The target was peptidyl-tRNA hydrolase from Caudoviricetes.

Target sequence: MEKPVLKYKCYILLREDLEMPQGKFAVQVGHGIDQAWSKYLEYKNSSNTNDIIAVSNFEDWVSEGRRKIVLRLKDEDHMNKIKEKIQSNSTEPYFVHDIFDYGFNFFDGLTQTGLIIYPTQCEISAVKRLRCW

Starting minibinder sequence: QVSAKSKEVEVKVGEKAKVKIGDYEITVEVKSVEEKKFEVEAKRLSGKEVDITAKLVMIENEDGHEHWYILVRIDEDKTYSVIEVLIKEDD

The two are predicted to dock like this:
């Protein structure tokens, strides 16, 4: 049986310059997914057209298997540039959100560790050249 | 960021309702509220049928009421339309 073509993916982009230990890195993926679910619940209370599409995308992503792709961000400047590129015009809407860690243990306070792109079927040129972890 | 086009349509169950969005006429019919069954088709204004993908999205917003949206993707130009369906009850 041929492997199914998965349309929906959730990109999680994490800073490599922070040199996170393996467990802290894994927690950031969890923070990103918590953010995505929180936004889904928020979008389900909205009549904004783009939010309605976001609800549909998320539900399709869940039913398809919740594929996640974790990619490298070089540093904070690179992260900011990539975020701006993700927010540029596209043929369909998608959302990018910040991933924060409150910094109780490893970091000295509130730290932005990365970005999450809310589940979408869009091809996102801004992330095509980013390396996997 | 691109915003999807939106329209609102009133329907009675079993009745076809038409709405014009851009260069397309979209026809919506709610077959069953309880089973959440609907049919959607689209034509160019010239009358040529086009392929679409349609999905029902239900949202309970701040008013506590369940709102029905049909998300329509027109395959030939990959555009999205959102149609809020207002279901009229029989008299």
């Amino acid at each position: 049986m041929e492997k199914p073509v998965l349309k929906y993916k959730c990109y999680i982009l994490l800073r490599e310059d922070l040199e996170m230990p393996q467990g802290k890195f894994a927690v950031q993926v969890g923070h990103g997914i918590d953010q995505a679910w929180s936004k889904y619940l928020e979008y389900k209370n909205s009549s904004n057209t783009n939010d309605i599409i976001a609800v549909s995308n998320f539900e399709d992503w869940v039913s398809e298997g919740r594929r996640k792709i974790v990619l490298r961000l070089k540093d904070e400047d690179h992260m900011n540039k990539i975020k701006e590129k993700i927010q540029s015009n596209s043929t369909e809407p998608y959302f990018v959100h910040d991933i924060f860690d409150y910094g109780f243990n490893f970091f000295d306070g509130l730290t932005q560790t990365g970005l999450i792109i809310y589940p979408t079927q869009c091809e996102i040129s801004a992330v095509k050249r980013l390396r996997c972890w | 960021q691109v915003s999807a086009k939106s329209k609102e349509v009133e329907v009675k169950v079993g009745e076809k309702a038409k709405v014009k969005i851009g260069d397309y006429e979209i026809t919506v019919e709610v077959k069953s509220v309880e089973e959440k069954k609907f049919e959607v088709e689209a034509k160019r204004l010239s009358g040529k049928e086009v392929d679409i993908t349609a999905k029902l999205v239900m949202i309970e917003n701040e008013d506590g009421h369940e709102h029905w949206y049909i998300l329509v993707r027109i395959d030939e130009d990959k555009t999205y339309s959102v149609i809020e369906v207002l279901i009229k009850e029989d008299d």

All structures were predicted, and every binding outcome was computed from their interfaces rather than measured.

## Round 1: V2T and K55N

The binder received V2T in a loop and K55N in strand 5. Neither old residue had assignable contacts, because the starting design could not be placed reliably on the target. Predicted affinity decreased, and the starting sequence remained the working design. The variant also lacked a reliable placement, so contacts could not explain the decline.

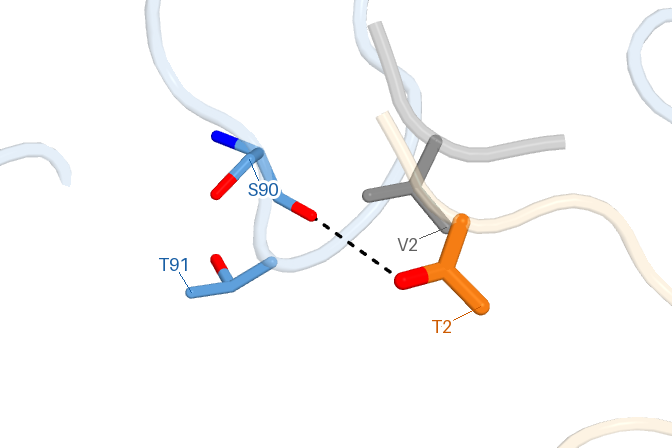
Binder swap V2T is shown with target S90 and T91; in the close-ups, the old side chain is gray, the new one orange and target residues blue. Each close-up shows one of several predicted models, with close polar atoms joined by dashes; the text follows the consensus of the predictions, so the two can differ.

## Round 2: N61P and Y69F

N61P put proline into a binder loop, and Y69F removed a hydroxyl from strand 6. Neither original residue had a defined target partner. Predicted affinity was essentially unchanged, and the swaps were dropped. With the binding mode still unresolved, the result said little about either position.

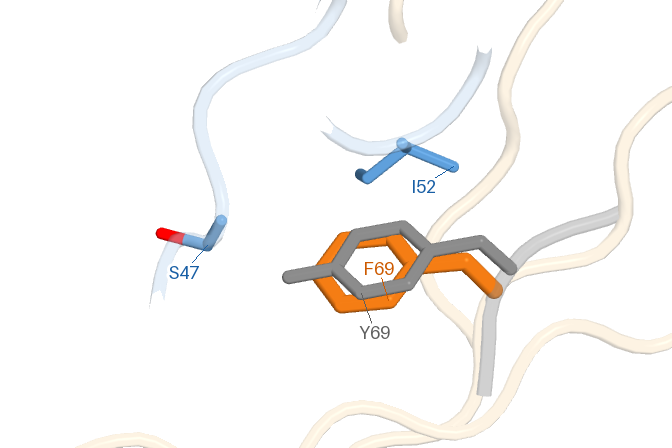
Binder swap Y69F is shown with target S47 and I52.

## Round 3: A4I, K7G and L71V

This round combined A4I and K7G in binder strand 1 with L71V in strand 6, all at positions without established contacts. The variant was predicted to bind far more tightly and became the working design.

A defined complex now emerged. Binder I4 lay against target I53 and P93, binder V71 rested on target S56, and binder G7 made no consistent contact. Isoleucine plausibly reached a hydrophobic patch that alanine could not, while the shorter valine may have let the sheet approach more closely. No single swap could be credited.

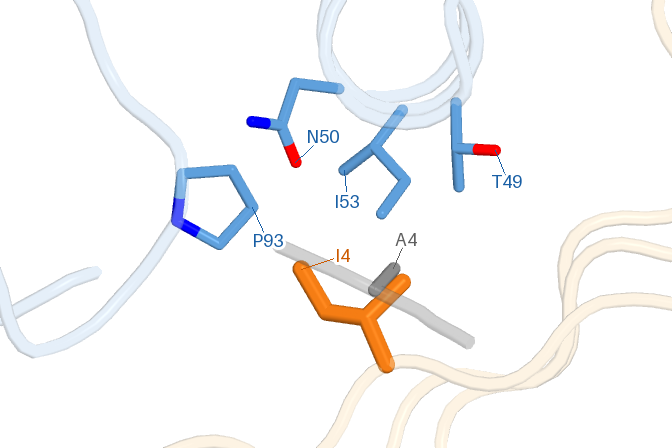
Binder swap A4I is shown with target T49, N50, I53 and P93.

## Round 4: Q1E, K55L and E60Q

The binder loop swaps Q1E and E60Q accompanied K55L in strand 5. Binder Q1 had grazed target T91, and binder E60 had shared a backbone-to-backbone hydrogen bond with target K44. Binder K55 had lain along the target's helical residues S56, E59 and D60, forming a salt bridge with the last. The predicted effect was strongly negative, and the swaps were discarded.

Binder L55 kept the same neighbors but lost the salt bridge, a likely cost. Binder Q60 retained the backbone bond, while E1 had no stable partner. A new salt bridge from binder K36 to target E59 and a hydrogen bond from binder T53 to target K7 did not compensate.

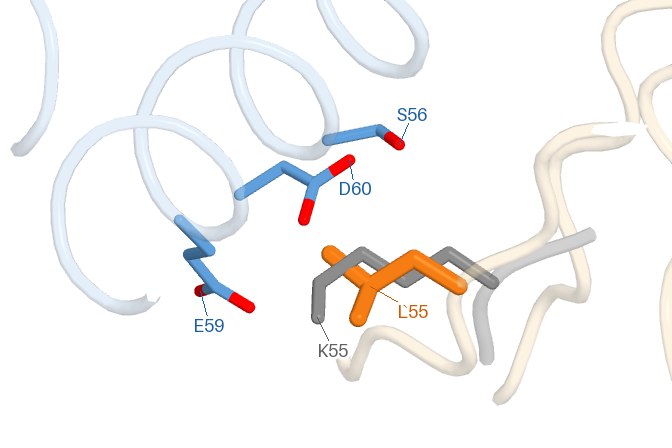
Binder swap K55L is shown with target S56, E59 and D60.

## Round 5: V71W and R73Y

V71W and R73Y placed aromatic rings on binder strand 6. The valine had contacted target S56, and the arginine had formed a salt bridge with target E92 while resting against Q121. Predicted affinity fell sharply, leaving the working design unchanged. The variant had no dependable position on the target. Tryptophan may have crowded a close-fitting site, and tyrosine could not supply arginine's charge.

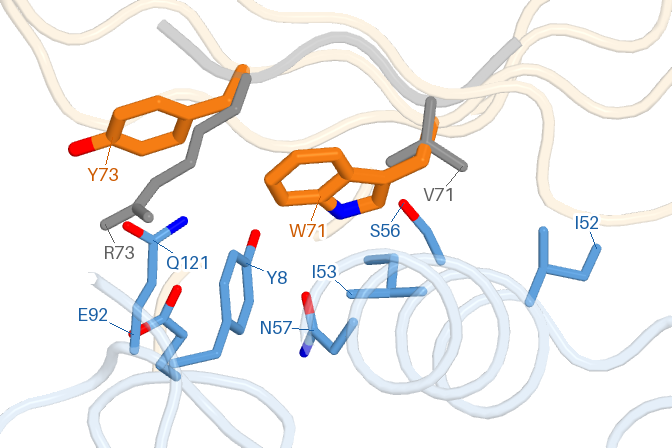
Binder swaps V71W and R73Y, overlaid on the earlier design's pose, are shown with target Y8, I52, I53, S56, N57, E92 and Q121.

## Round 6: V71L, R73K and V82A

V71L and R73K altered the same two binder positions, alongside V82A in strand 7, where valine had nestled against target T49, I52 and I53. The combination was computed to be highly unfavorable and was not retained. No reliable complex was obtained. Restoring leucine may have brought back excess bulk, lysine has less reach than arginine, and alanine probably covered the target's two isoleucines poorly.

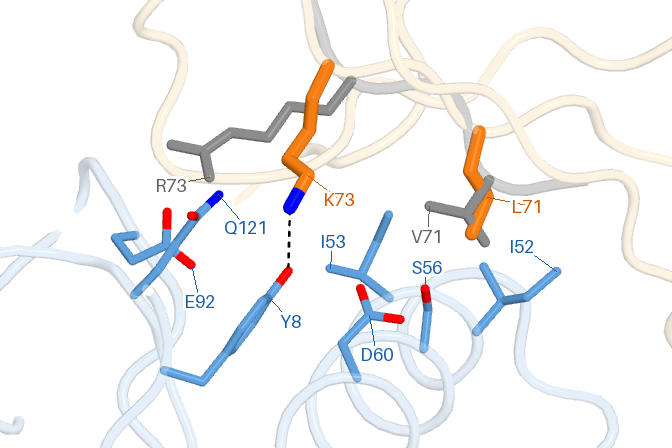
Binder swaps V71L and R73K are shown with target Y8, I52, I53, S56, D60, E92 and Q121.

## Round 7: I4L and I59L

Two binder isoleucines became leucine through I4L and I59L. The first had contacted target I53 and P93, and the second, in strand 5, had met target K44, I52 and V55. The variant was predicted to bind much more weakly and was set aside. Its placement was uncertain. Because both swaps preserved size and hydrophobicity, branching at the beta carbon, which also suits strands, may have mattered at one or both sites.

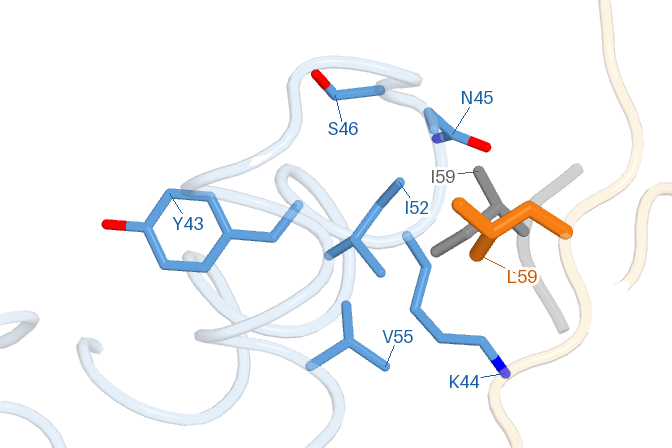
Binder swap I59L is shown with target Y43, K44, N45, S46, I52 and V55.

## Round 8: K55L and E60D

K55L again replaced the binder lysine that paired with target D60, while E60D shortened the loop residue whose backbone bonded to target K44. Predicted affinity decreased greatly, and neither swap was kept. New contacts could not be assigned with confidence. Loss of the positive charge was a reasonable explanation, although aspartate could also have disturbed the loop.

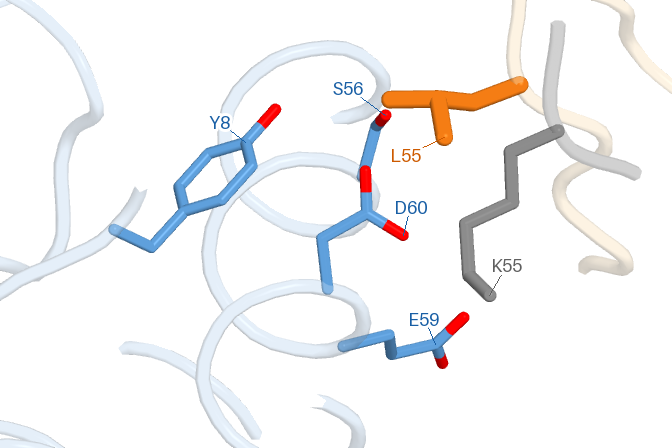
Binder swap K55L is shown with target Y8, S56, E59 and D60.

## Round 9: K55M, E60K and Y80H

K55M and E60K changed the binder's partners for target D60 and K44, respectively. They came with Y80H in strand 7, where tyrosine had covered target I53, E92 and P93 and hydrogen-bonded to E92. The predicted effect was large and negative, so the working design stood. The variant adopted no clear binding mode. Methionine approximates lysine's length without its charge, and histidine offers less hydrophobic surface than tyrosine. Either could have contributed, as could the loop's charge reversal.

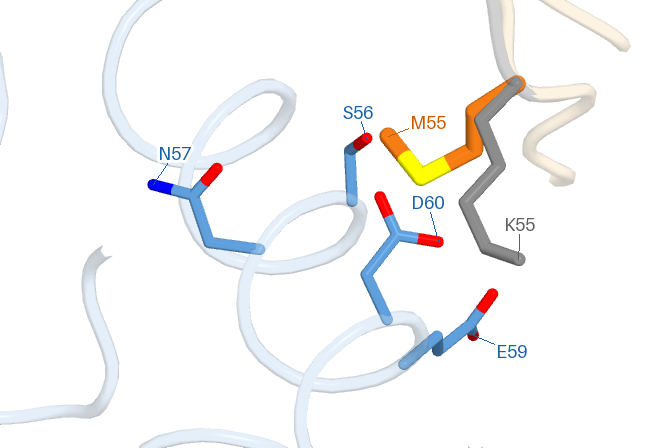
Binder swap K55M, overlaid on the earlier design's pose, is shown with target S56, N57, E59 and D60.

## Round 10: S6Q, E60A and N61Q

S6Q in binder strand 1 joined the loop swaps E60A and N61Q. The serine had brushed target T49, the glutamate had bonded through its backbone to target K44, and the asparagine had skimmed target N45, S46 and S47. The set was computed to be strongly unfavorable and was rejected. The complex became poorly defined, which the earlier light or backbone contacts did not readily explain.

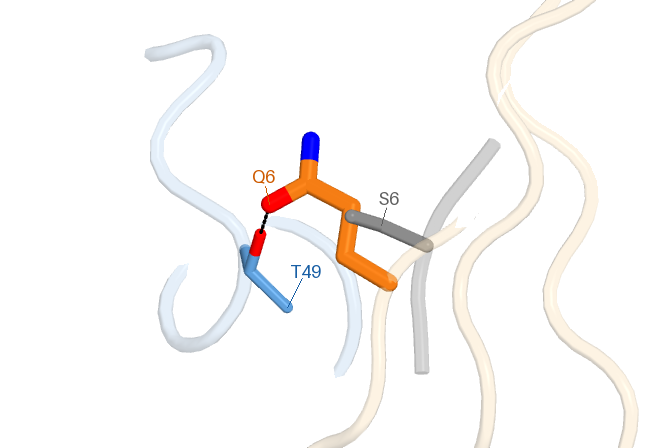
Binder swap S6Q is shown with target T49.

## Round 11: E60R and Y80W

E60R reversed the charge of the binder residue bonded to target K44, and Y80W enlarged the ring lying over target I53, E92 and P93. The variant was predicted to bind more weakly and was not carried forward.

Binder R60 preserved the backbone bond, and binder V71 gained contact with target I53. Binder W80 still covered target I53 and P93 but lost both packing and the hydrogen bond with E92. Tyrosine's hydroxyl may therefore have been useful, although its role was not separated from the charge reversal.

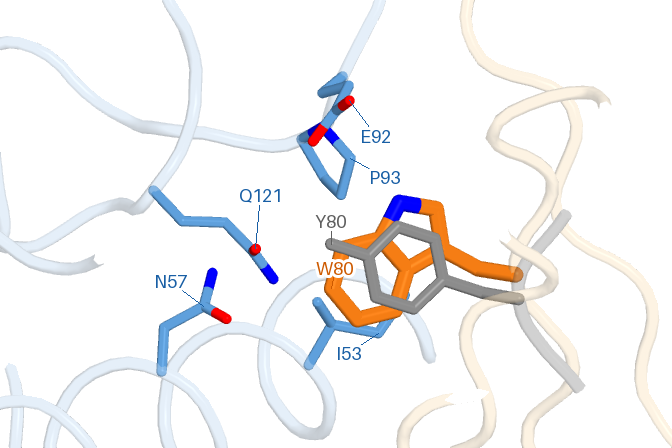
Binder swap Y80W is shown with target I53, N57, E92, P93 and Q121.

## Round 12: V2N, Y69M and Y80K

The swaps were V2N, Y69M and Y80K. Binder V2 had rested on target T91 and E92, binder Y69 on target I52, and binder Y80 on target I53, E92 and P93. A steep decrease in predicted affinity followed, and all three were dropped. The variant could not be positioned reliably. Removing two rings and making the valine site polar probably reduced the nonpolar surface available to the target.

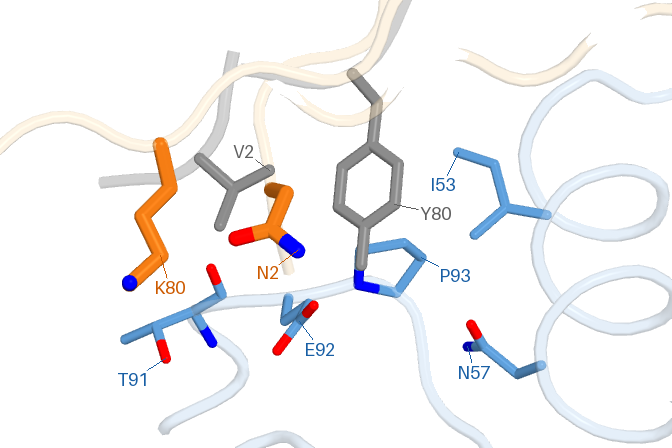
Binder swaps Y80K and V2N, overlaid on the earlier design's pose, are shown with target I53, N57, T91, E92 and P93.

## Round 13: Q1I and K55Q

Q1I replaced the binder's first residue, which had lightly touched target T91, and K55Q neutralized the partner of target D60. The pair was computed to be very unfavorable, and the working design was retained. Binder I1 made fuller contact with target T91, but binder Q55 only grazed target S56, E59 and D60 and formed no salt bridge. Together with the leucine and methionine variants, this suggested that the site needed positive charge.

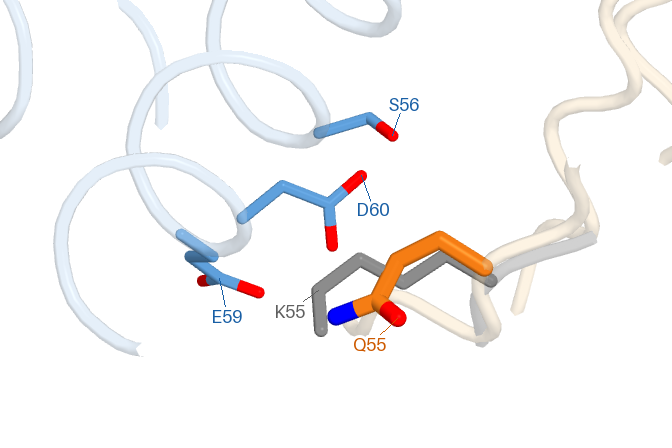
Binder swap K55Q is shown with target S56, E59 and D60.

## Round 14: K55R and N61P

K55R exchanged the binder lysine paired with target D60 for arginine, and N61P replaced the asparagine that skimmed target N45, S46 and S47. Predicted affinity increased, and both swaps entered the working design.

Binder R55 kept the salt bridge and the packing along target S56, E59 and D60, and added a hydrogen bond to target S63. Binder P61 lightly touched target N45 and S47. Arginine's longer reach and extra hydrogen-bond donors offered a likely explanation, though proline may also have helped by stiffening the loop.

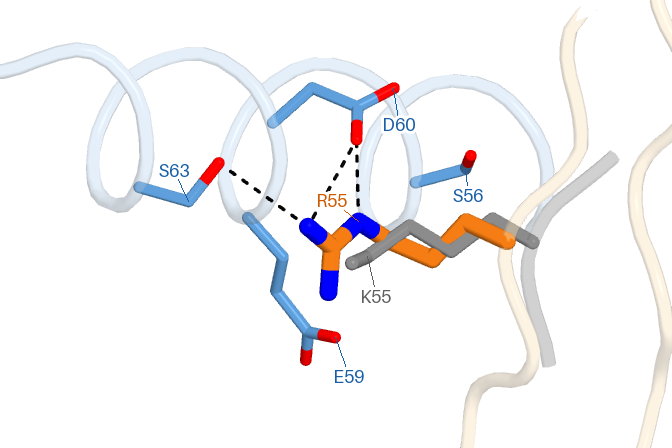
Binder swap K55R is shown with target S56, E59, D60 and S63.

## Round 15: K36R and V71H

K36R changed a lysine in binder strand 4 that had marginal contact with target E59, and V71H replaced the valine against target S56. The variant was predicted to bind far more weakly and was discarded. Its orientation on the target was unresolved. Like tryptophan and leucine, histidine may have been too large for binder position 71, although none was tested alone.

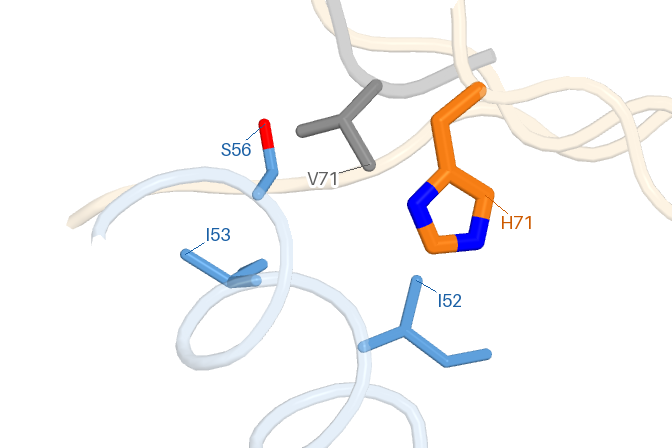
Binder swap V71H is shown with target I52, I53 and S56.

## Round 16: L56F and Y69L

L56F enlarged a residue in binder strand 5 that had brushed target E59, while Y69L removed the ring against target I52. The predicted effect was strongly negative, and neither swap was adopted.

Binder F56 had no persistent contact, and binder L69 still met target I52. Elsewhere, binder V2 and I4 gained contacts with target P93 and T49, respectively, while binder I59, R73 and V82 lost their respective contacts with target V55, Q121 and T49. These scattered changes suggested that the sheet had shifted into a poorer fit.

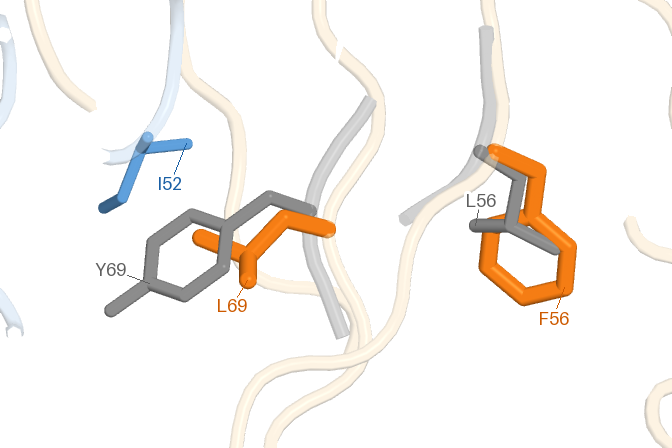
Binder swaps Y69L and L56F are shown with target I52.

## Round 17: T53S and I59V

T53S and I59V each trimmed one carbon from a side chain in binder strand 5. The threonine had grazed target K7, and the isoleucine had contacted target K44, I52 and V55. The pair was computed to be favorable and joined the working design.

Binder S53 had no stable partner, and binder V59 retained only target K44. Binder P61 settled against target S47, while binder V2 lost target E92. Valine preserved beta branching and may have let the neighboring loop sit closer, but the contacts did not clearly account for the gain.

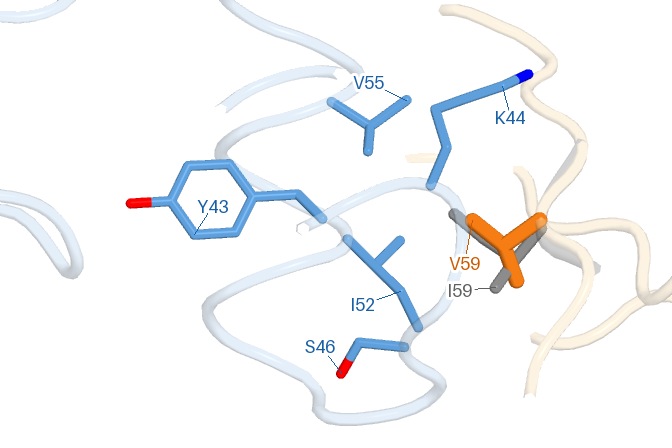
Binder swap I59V is shown with target Y43, K44, S46, I52 and V55.

## Round 18: S6E and D90E

S6E replaced the binder serine that brushed target T49, and D90E lengthened a loop residue with no consistent target contact. The predicted effect was roughly neutral, so the working design stayed as it was. Binder E6 packed against and hydrogen-bonded to target T49, binder Q1 gained packing with target T91, and binder E90 remained unengaged. The cost of stripping water from glutamate may have offset the added contacts.

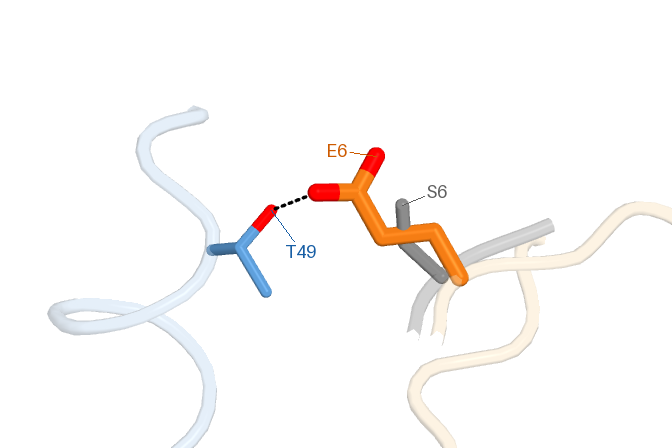
Binder swap S6E is shown with target T49.

## Final design and target preferences

The best design carried A4I, K7G, T53S, K55R, I59V, N61P and L71V. It had a confidently modelled interface and was predicted to bind far more tightly than the start.

Final sequence: QVSIKSGEVEVKVGEKAKVKIGDYEITVEVKSVEEKKFEVEAKRLSGKEVDISARLVMVEPEDGHEHWYIVVRIDEDKTYSVIEVLIKEDD

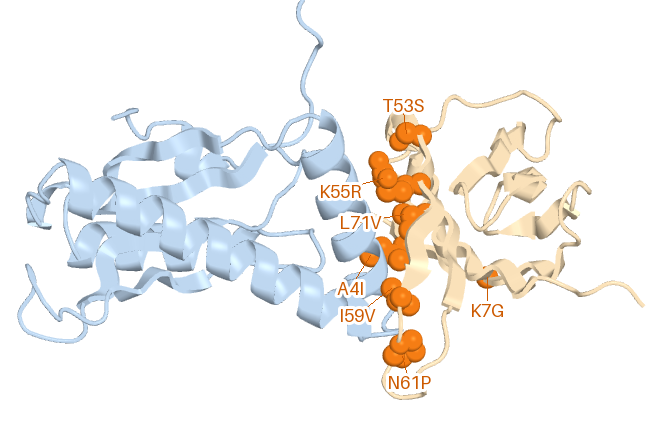
The whole final complex is shown with the target in pale blue, the binder in pale orange and side chains that differ from the start as orange spheres.

The predictions favored a binder sheet that covered target I52 and I53 with hydrophobic and aromatic side chains, supplied by binder I4, Y69, Y80 and V82. Compact valines at binder positions 57 and 71 fitted against target S56. Binder position 55 favored a long, positively charged side chain, with arginine reaching both target D60 and S63, and binder R73 lay against target Q121. The backbones of binder M58 and E60 hydrogen-bonded to target K44, with beta-branched binder V59 packed against that lysine and binder P61 against target S47.

Because swaps always came in groups, these preferences remained inferences. On the binder, the predictions argued against neutralizing position 55, enlarging position 71, placing leucine at 4 or 59, shrinking V82, or replacing Y69, R73 or Y80. They also favored keeping binder E60, since predicted affinity decreased in every round that changed it, even when its backbone bond survived.